A phenylalanine, set in a helix beside a glycine-containing loop, was the most distinctive residue of the site on this target, a response regulatory domain-containing protein from Actinomycetes. The binder was an antibody Fv. All structures and binding effects described here were inferred by computation, and none was observed in an experiment.

Target sequence: MTNVLVLGRERHLVDASIAIITENGFQAIGVTRDEEAFALLDTGQFAAVLVGSGVEFASRPPVKRHAAPHGTVVLEARRVPMQTVQEHVRDEIVPQLRQL

Starting Fv: VH: EVQLVESGGGLVQPGGSLRLSCAASGFSFSDGETNWVRQAPGKGLEWVGEINPNGLIPTTHYAESVKGRFTISRDDSKNSLYLQMNSLKTEDTAVYYCARELAEYDEDTDEWDFSQPWGQGTTVTVSS VL: DIVMTQTPLSLSVTPGQPASISCKSSQSLEDSESNTNLNWVLQKPGQSPQRLIYEASNRDSGVPDRFSGSGSGTDFTLKISRVEAEDVGVYYCMQFLYSQTFGQGTKLEIK

The predicted pose of the binder on its target:
């Protein structure tokens, strides 16, 4: 079962990402705070965590540390000129989810 | 001890090819972004490209000046990165560095230490 | 592409005095979620480059607190509160909003 955690800072962008991910046949939940993400990652229930482009550099290594014991793949959204968050998730993140 | 060592530089004629290596010790390439940066003689730093450990298939991005000619790859079993350089031009003459994002967690202090180790560089000379 | 312009290109400073280096980008380095995509890098004479500051204002581990970065949008500053002999070298700002671009470099010398 492919269950995806989405971590971002802006709720509407997190929700937009979830919408695209679920539209493509995956399950997803989203959070905006690191503490919440860590607690969820520690359950081991996720195949992947999508880290939004707005998540601070210093927050990214702790996310990876919490994901690693469970084999959770860390996907980091990238800023692309002239590409919306929805376009990025659809075009670059979903294809990676399909390879899980 | 964290260390990066570039190798594979040398003298090559225009149109030739070289493969540079960047070997890591004290950490793994698989969980951090790594960049190739070059410095032409007497000039500043120029970004060449990156390999992003994003997901199961690493993604690569390149400066426009090298796109289509250079390819970055990774061999996790050897803890090494490679820069394959084809169709070399005199403008590619430079010292080539690899640099890697590093974050180390200290369990005793519950703190993260952030750094960016760089290798010593390897020299590529493209000349007829 | 994003052009990074540094001023001054050369700076000569008496030991113990402050130094300030400006970096301007041709477009804003703030992403859609307000992250600042700007680093500062130092290359000391005969050495490989080393990062000093990430995301405009955060010091890498081991970087002395006399170094500080500030700024947002298109205007950024690196300050050294009291220059020491070991600070000589070339300082680069670098954007990483998309692809990466270095400024021309600022050479810091002790006079």
């Amino acid at each position: 079962m492919t269950n995806v955690l989405v971590l971002g800072r802006e709720r509407h962008l997190v929700d937009a990402s979830i919408a695209i991910i679920t539209e493509n046949g995956f399950q997803a939940i989203g959070v905006t705070r690191d503490e919440e993400a860590f607690a969820l990652l520690d359950t081991g229930q996720f195949a992947a965590v999508l880290v939004g482009s707005g998540v601070e550099f210093a927050s990214r290594p702790p996310v990876k540390r919490h994901a690693a014991p469970h084999g959770t793949v860390v996907l980091e959204a990238r800023r692309v000129p002239m590409q919306t968050v929805q376009e990025h998730v659809r075009d670059e993140i979903v294809p990676q989810l399909r390879q899980l | 001890e964290v260390q990066l060592v570039e190798s594979g530089g040398g003298l090559v004629q225009p149109g030739g090819s070289l493969r540079l290596s960047c070997a890591a010790s004290g950490f793994s390439f698989s969980d951090g972004e790594t960049n190739w940066v070059r410095q032409a003689p007497g000039k500043g730093l120029e970004w060449v490209g990156e390999i992003n450990p994003n997901g199961l298939i690493p993604t690569t991005h390149y400066a426009e000046s090298v796109k289509g000619r250079f390819t970055i790859s990774r061999d996790d079993s050897k803890n090494s990165l490679y820069l394959q350089m084809n169709s070399l031009k005199t403008e590619d003459t430079a010292v080539y560095y690899c640099a890697r994002e590093l974050a180390e967690y200290d369990e005793d202090t519950d703190e993260w230490d952030f750094s960016q180790p760089w290798g010593q560089g390897t020299t590529v000379t493209v000349s007829s | 592409d994003i052009v990074m312009t540094q001023t001054p290109l050369s700076l000569s400073v008496t030991p113990g005095q402050p130094a300030s280096i400006s970096c301007k980008s041709s477009q804003s380095l703030e992403d859609s979620e307000s992250n600042t995509n700007l680093n500062w890098v130092l290359q000391k004479p005969g050495q490989s480059p080393q990062r000093l500051i990430y995301e405009a204002s955060n010091r890498d581990s081991g970087v002395p607190d006399r170094f500080s970065g500030s700024g947002s949008g298109t205007d950024f500053t690196l300050k050294i509160s009291r220059v020491e002999a070991e600070d000589v070298g070339v300082y680069y700002c670098m954007q990483f909003l998309y692809s990466q671009t270095f400024g021309q470099g600022t050479k810091l010398e002790i006079k």

Binder residues carry the label VH or VL and are numbered sequentially along each chain. Each step was made on, and compared with, the best design so far, called the incumbent.

The first step put methionine in place of VH Trp112, in CDR-H3, and predicted affinity fell. A broad aromatic ring had become a slim, flexible chain. Neither this variant nor the starting Fv could be placed reliably on the target, so no particular contact could be blamed.

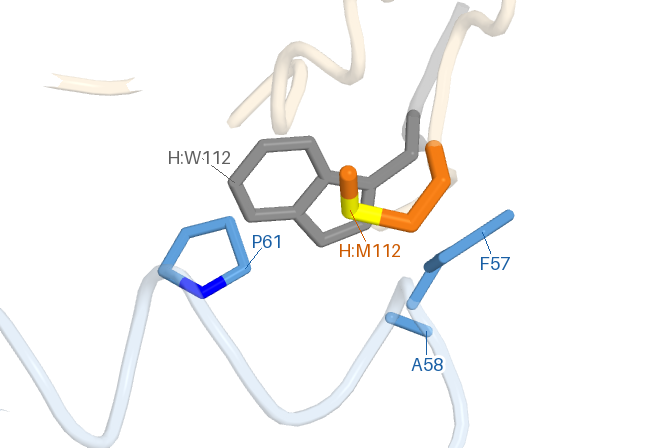
Methionine (orange) in place of VH Trp112 (gray) near target Phe57, Ala58 and Pro61 (blue), with the old binder overlaid on the new pose. The close-ups each come from a single predicted structure, whose polar contacts are dashed; the text follows the consensus of the predictions, so the two can differ.

Methionine in place of VH Glu101, also in CDR-H3, gave a poorer predicted binder. The swap removed a negative charge while keeping a similar length, and the binding orientation remained uncertain.

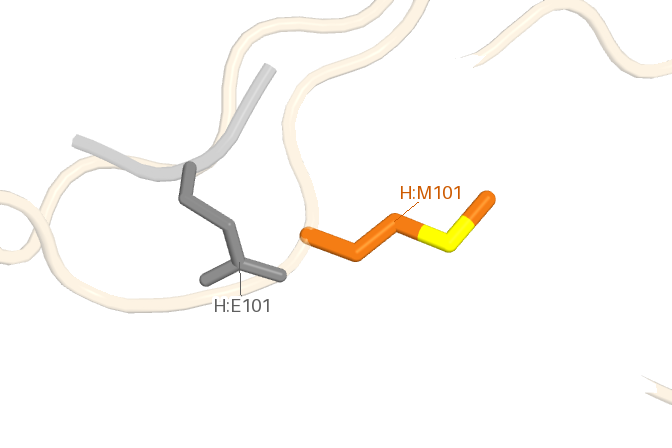
Methionine in place of VH Glu101, with the old binder overlaid on the new pose and no target residue nearby.

The next step combined serine in place of VH Asp31, in CDR-H1, with lysine in place of VL Glu33, in CDR-L1. The result was expected to be a weaker binder. One acid was neutralized and another reversed in charge, but their effects could not be separated, and no dependable pose emerged.

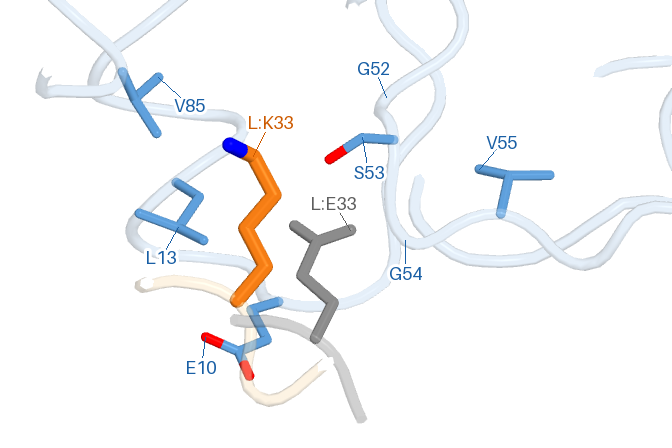
Lysine in place of VL Glu33, with target residues including Glu10, Leu13 and Ser53.

With leucine in place of VL Asp31, in CDR-L1, and valine in place of VL Ala56, in CDR-L2, predicted affinity fell. Both swaps added hydrophobic surface, yet together they left the Fv without a well-defined position on the target.

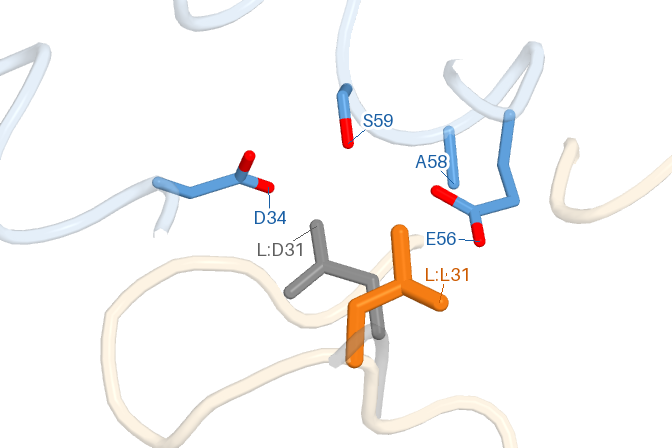
Leucine in place of VL Asp31 near target Asp34, Glu56, Ala58 and Ser59, with the old binder overlaid on the new pose.

Glycine in place of VL Tyr54 made a poorer predicted binder. Removing this framework side chain may have cost packing surface or loosened the backbone, though the complex was too uncertain to tell.

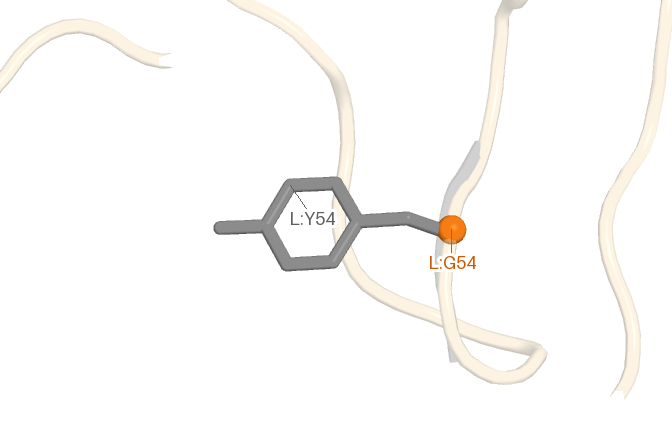
Glycine in place of VL Tyr54, with the old binder overlaid on the new pose and no target residue nearby.

Asparagine in place of VL Glu33 lowered predicted affinity. This time the CDR-L1 acid was changed alone, to a shorter, neutral amide, and there were still no trustworthy contacts to explain the result.

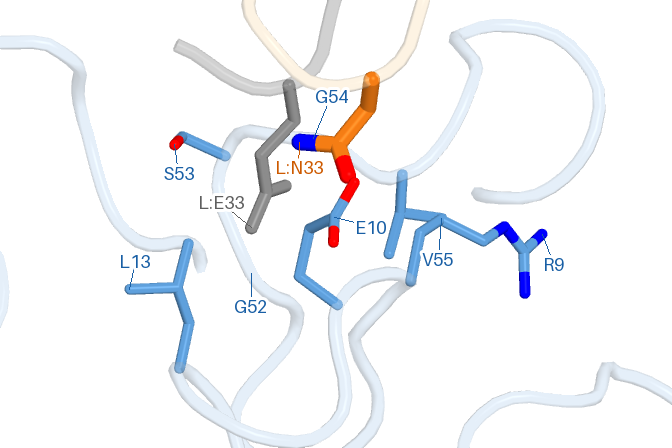
Asparagine in place of VL Glu33, with target residues including Arg9, Glu10 and Ser53.

The variant with threonine in place of VH Tyr105, in CDR-H3, was expected to be a weaker binder. Threonine kept a hydroxyl but gave up the ring and its reach. The pose stayed unresolved, and the starting Fv remained the incumbent.

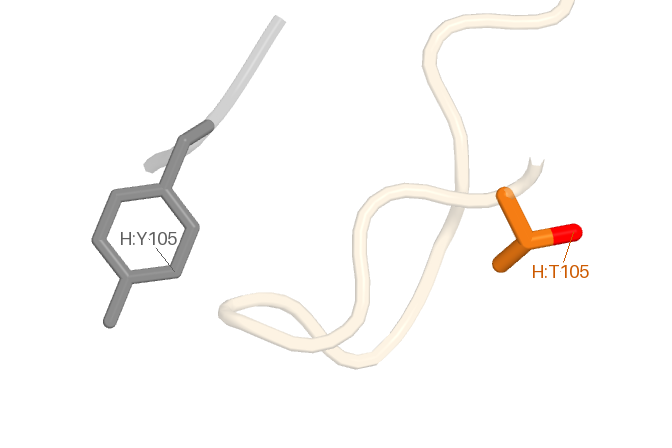
Threonine in place of VH Tyr105, with the old binder overlaid on the new pose and no target residue nearby.

With glutamine in place of VL Asp31, in CDR-L1, predicted affinity rose sharply. The Fv now took up a well-defined pose, in which the glutamine hydrogen-bonded to target Ser53 and lay against target Ser53, Gly54 and Arg79. Glutamine reaches farther than aspartate and can donate hydrogen bonds as well as accept them, which plausibly suited these polar loops. The leucine tried earlier offered no such bonding, although its companion swap clouded that comparison. This variant became the incumbent.

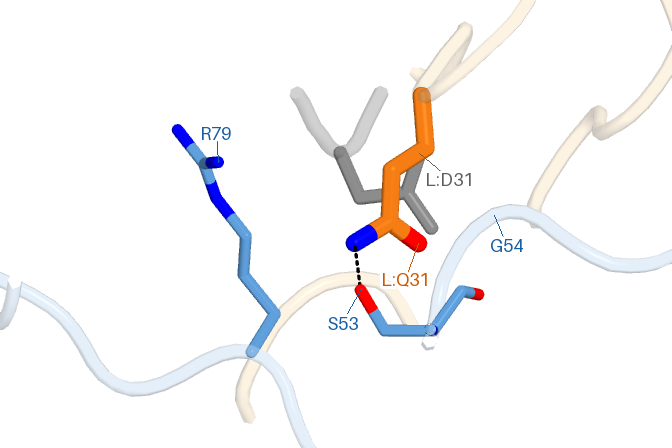
Glutamine in place of VL Asp31, with target Ser53, Gly54 and Arg79.

Lysine in place of VH Asn52, in CDR-H2, came together with phenylalanine in place of VL Leu97, in CDR-L3, and the modelled interface improved. The asparagine had made no consistent target contact, and the lysine only grazed target Glu76. Where the leucine had brushed target Arg79, the phenylalanine packed against it and hydrogen-bonded to it through the backbone. Meanwhile VH Leu56 lost its contact with target Val73. An aromatic face suits the flat end of an arginine, but neither swap was tested alone, so the credit belonged to the pair. Both were carried forward.

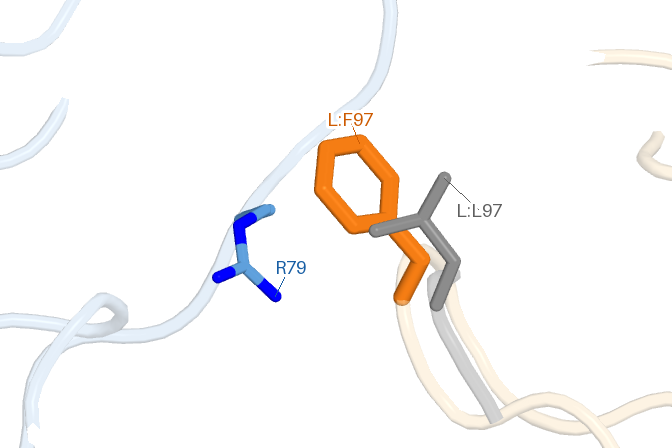
Phenylalanine in place of VL Leu97, with target Arg79.

Threonine in place of VH Pro58, in CDR-H2, gave a better predicted binder. Neither side chain engaged the target persistently, but the neighbours' contacts changed. VH Asn54 and VH Leu56 gained backbone hydrogen bonds to target Gln96, and VH Leu56 returned to target Val73, while VH Asn54 lost its packing against target Leu75. Proline restricts the backbone, so replacing it may have let the loop settle more favorably. The threonine joined the incumbent.

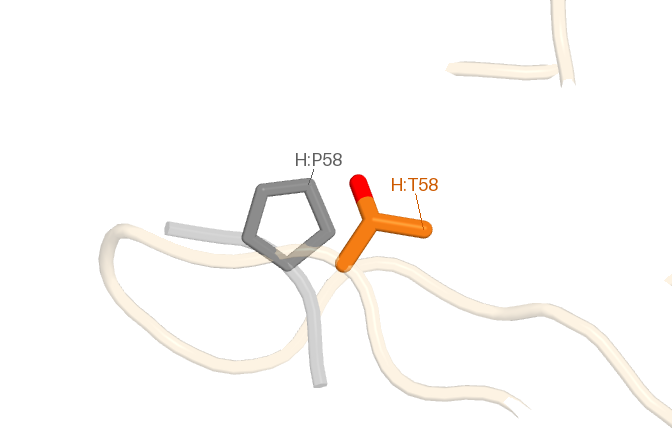
Threonine in place of VH Pro58, with no target residue close enough to show.

Serine in place of VL Glu55, in CDR-L2, left predicted affinity essentially unchanged. The glutamate had rested against target Glu56 and Phe57 and hydrogen-bonded to the latter's backbone, whereas serine only skimmed Phe57. VL Asn35 took over from VL Ser34 in packing against target Glu56 and lost its hydrogen bond to target Arg79. Removing an acid from beside another acid perhaps offset these losses. The incumbent kept its glutamate.

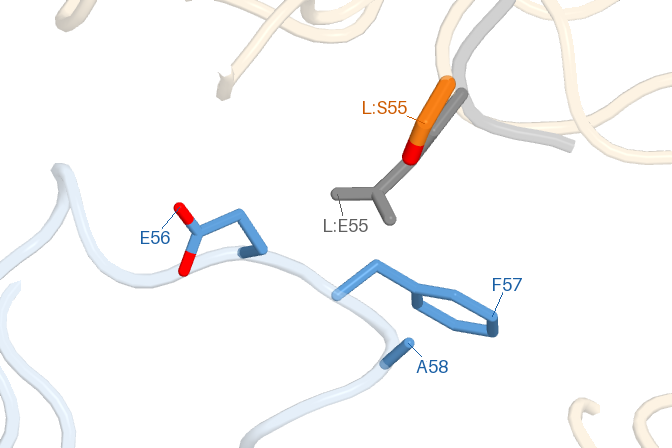
Serine in place of VL Glu55, with target Glu56, Phe57 and Ala58.

With arginine in place of VH Phe114, in CDR-H3, the modelled interface deteriorated severely. The phenylalanine had covered a hydrophobic patch formed by target Phe57, Ala58 and Pro61. Arginine still reached Phe57 and Pro61 and added a hydrogen bond to the Phe57 backbone, but lost Ala58. Elsewhere, VH Lys52 formed a salt bridge with target Glu76. The new polar bonds probably could not repay the cost of putting a charge on a nonpolar surface, and the swap was dropped.

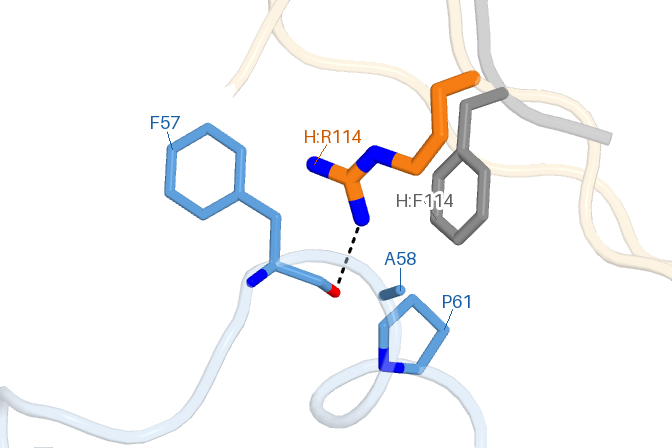
Arginine in place of VH Phe114, with target Phe57, Ala58 and Pro61.

Histidine in place of VL Glu55 yielded a poorer predicted binder. It preserved the glutamate's packing against target Glu56 and Phe57, along with the bond to the Phe57 backbone. VL Ser34 and VL Asn35 changed contacts just as they had with serine, and VH Lys52 gained the salt bridge to target Glu76. These contacts did not explain why histidine fared worse when serine had been tolerated. The incumbent stood.

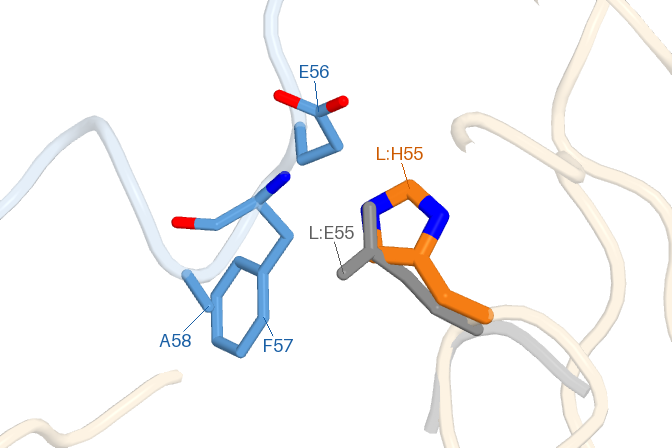
Histidine in place of VL Glu55, with target Glu56, Phe57 and Ala58.

With histidine in place of VH Tyr105, predicted affinity stayed about level. The tyrosine had lain against target Arg65, and histidine did likewise while adding a hydrogen bond to it. Either ring apparently made an adequate partner for the arginine, and the swap was not carried forward.

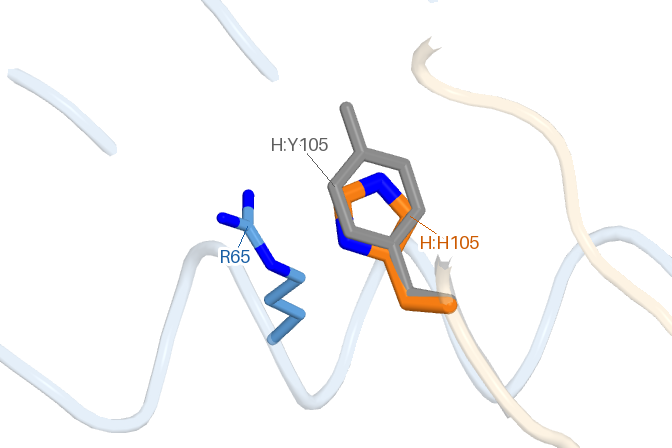
Histidine in place of VH Tyr105, with target Arg65.

The variant with aspartate in place of VH Leu56, in CDR-H2, was expected to be a weaker binder. Leucine had nestled against target Val73, Gln99 and Leu100, with its backbone bonded to target Gln96. Aspartate made only glancing contact with Val73, Gln96 and Leu100, and VH Asn54 also lost its backbone bond to Gln96. A short, charged side chain likely fitted this largely hydrophobic spot poorly, even though VH Lys52 again paired with target Glu76. The leucine stayed.

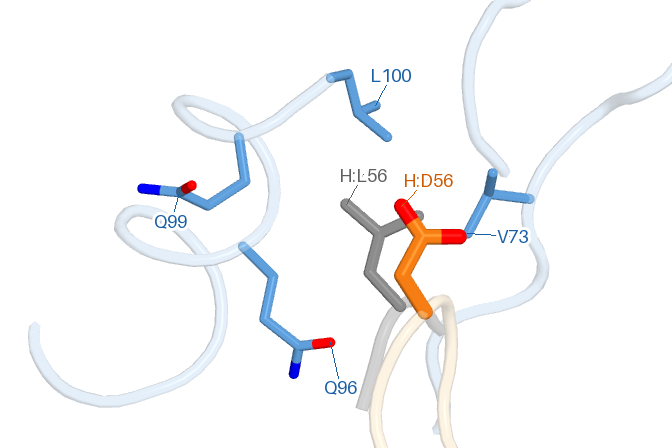
Aspartate in place of VH Leu56, with target Val73, Gln96, Gln99 and Leu100.

The best design overall carried VL Gln31, VL Phe97, VH Lys52 and VH Thr58. It had a confidently modelled interface and was expected to be a far stronger binder than the starting Fv.

Final Fv: VH: EVQLVESGGGLVQPGGSLRLSCAASGFSFSDGETNWVRQAPGKGLEWVGEIKPNGLITTTHYAESVKGRFTISRDDSKNSLYLQMNSLKTEDTAVYYCARELAEYDEDTDEWDFSQPWGQGTTVTVSS VL: DIVMTQTPLSLSVTPGQPASISCKSSQSLEQSESNTNLNWVLQKPGQSPQRLIYEASNRDSGVPDRFSGSGSGTDFTLKISRVEAEDVGVYYCMQFFYSQTFGQGTKLEIK

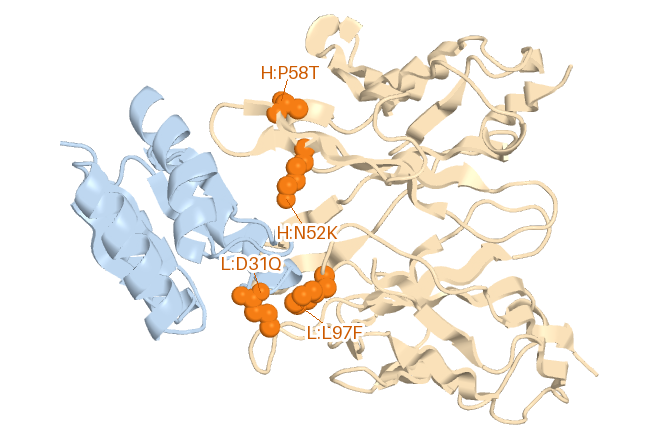
The whole final complex, with the target pale blue, the binder pale orange and the side chains that differ from the start as orange spheres.

Against the target's helical surface, the predictions favored aromatic side chains. VH Phe114 covered target Phe57, Ala58 and Pro61, VL Tyr54 also met Phe57, and VH Trp112 spanned target Pro61, Pro62 and Arg65. That arginine formed a salt bridge with VH Glu107 and accepted either tyrosine or histidine at VH position 105.

At the target's loops, they favored neutral hydrogen-bonding groups, above all VL Gln31, which in the final model bridged target Ser53 and Arg79, with VL Asn35, VL Phe97 and VL Tyr98 also gathered around that arginine. In CDR-H2 they preferred hydrophobic VH Leu56 against target Val73 and Leu100, and threonine over proline at VH position 58, in a loop whose backbone bonded to target Val74 and Gln96.

The predictions argued against arginine at VH position 114, aspartate at VH position 56 and histidine at VL position 55. Above all, they disfavored giving up a hydrophobic contact for a charged side chain, even when a new hydrogen bond or salt bridge came with it.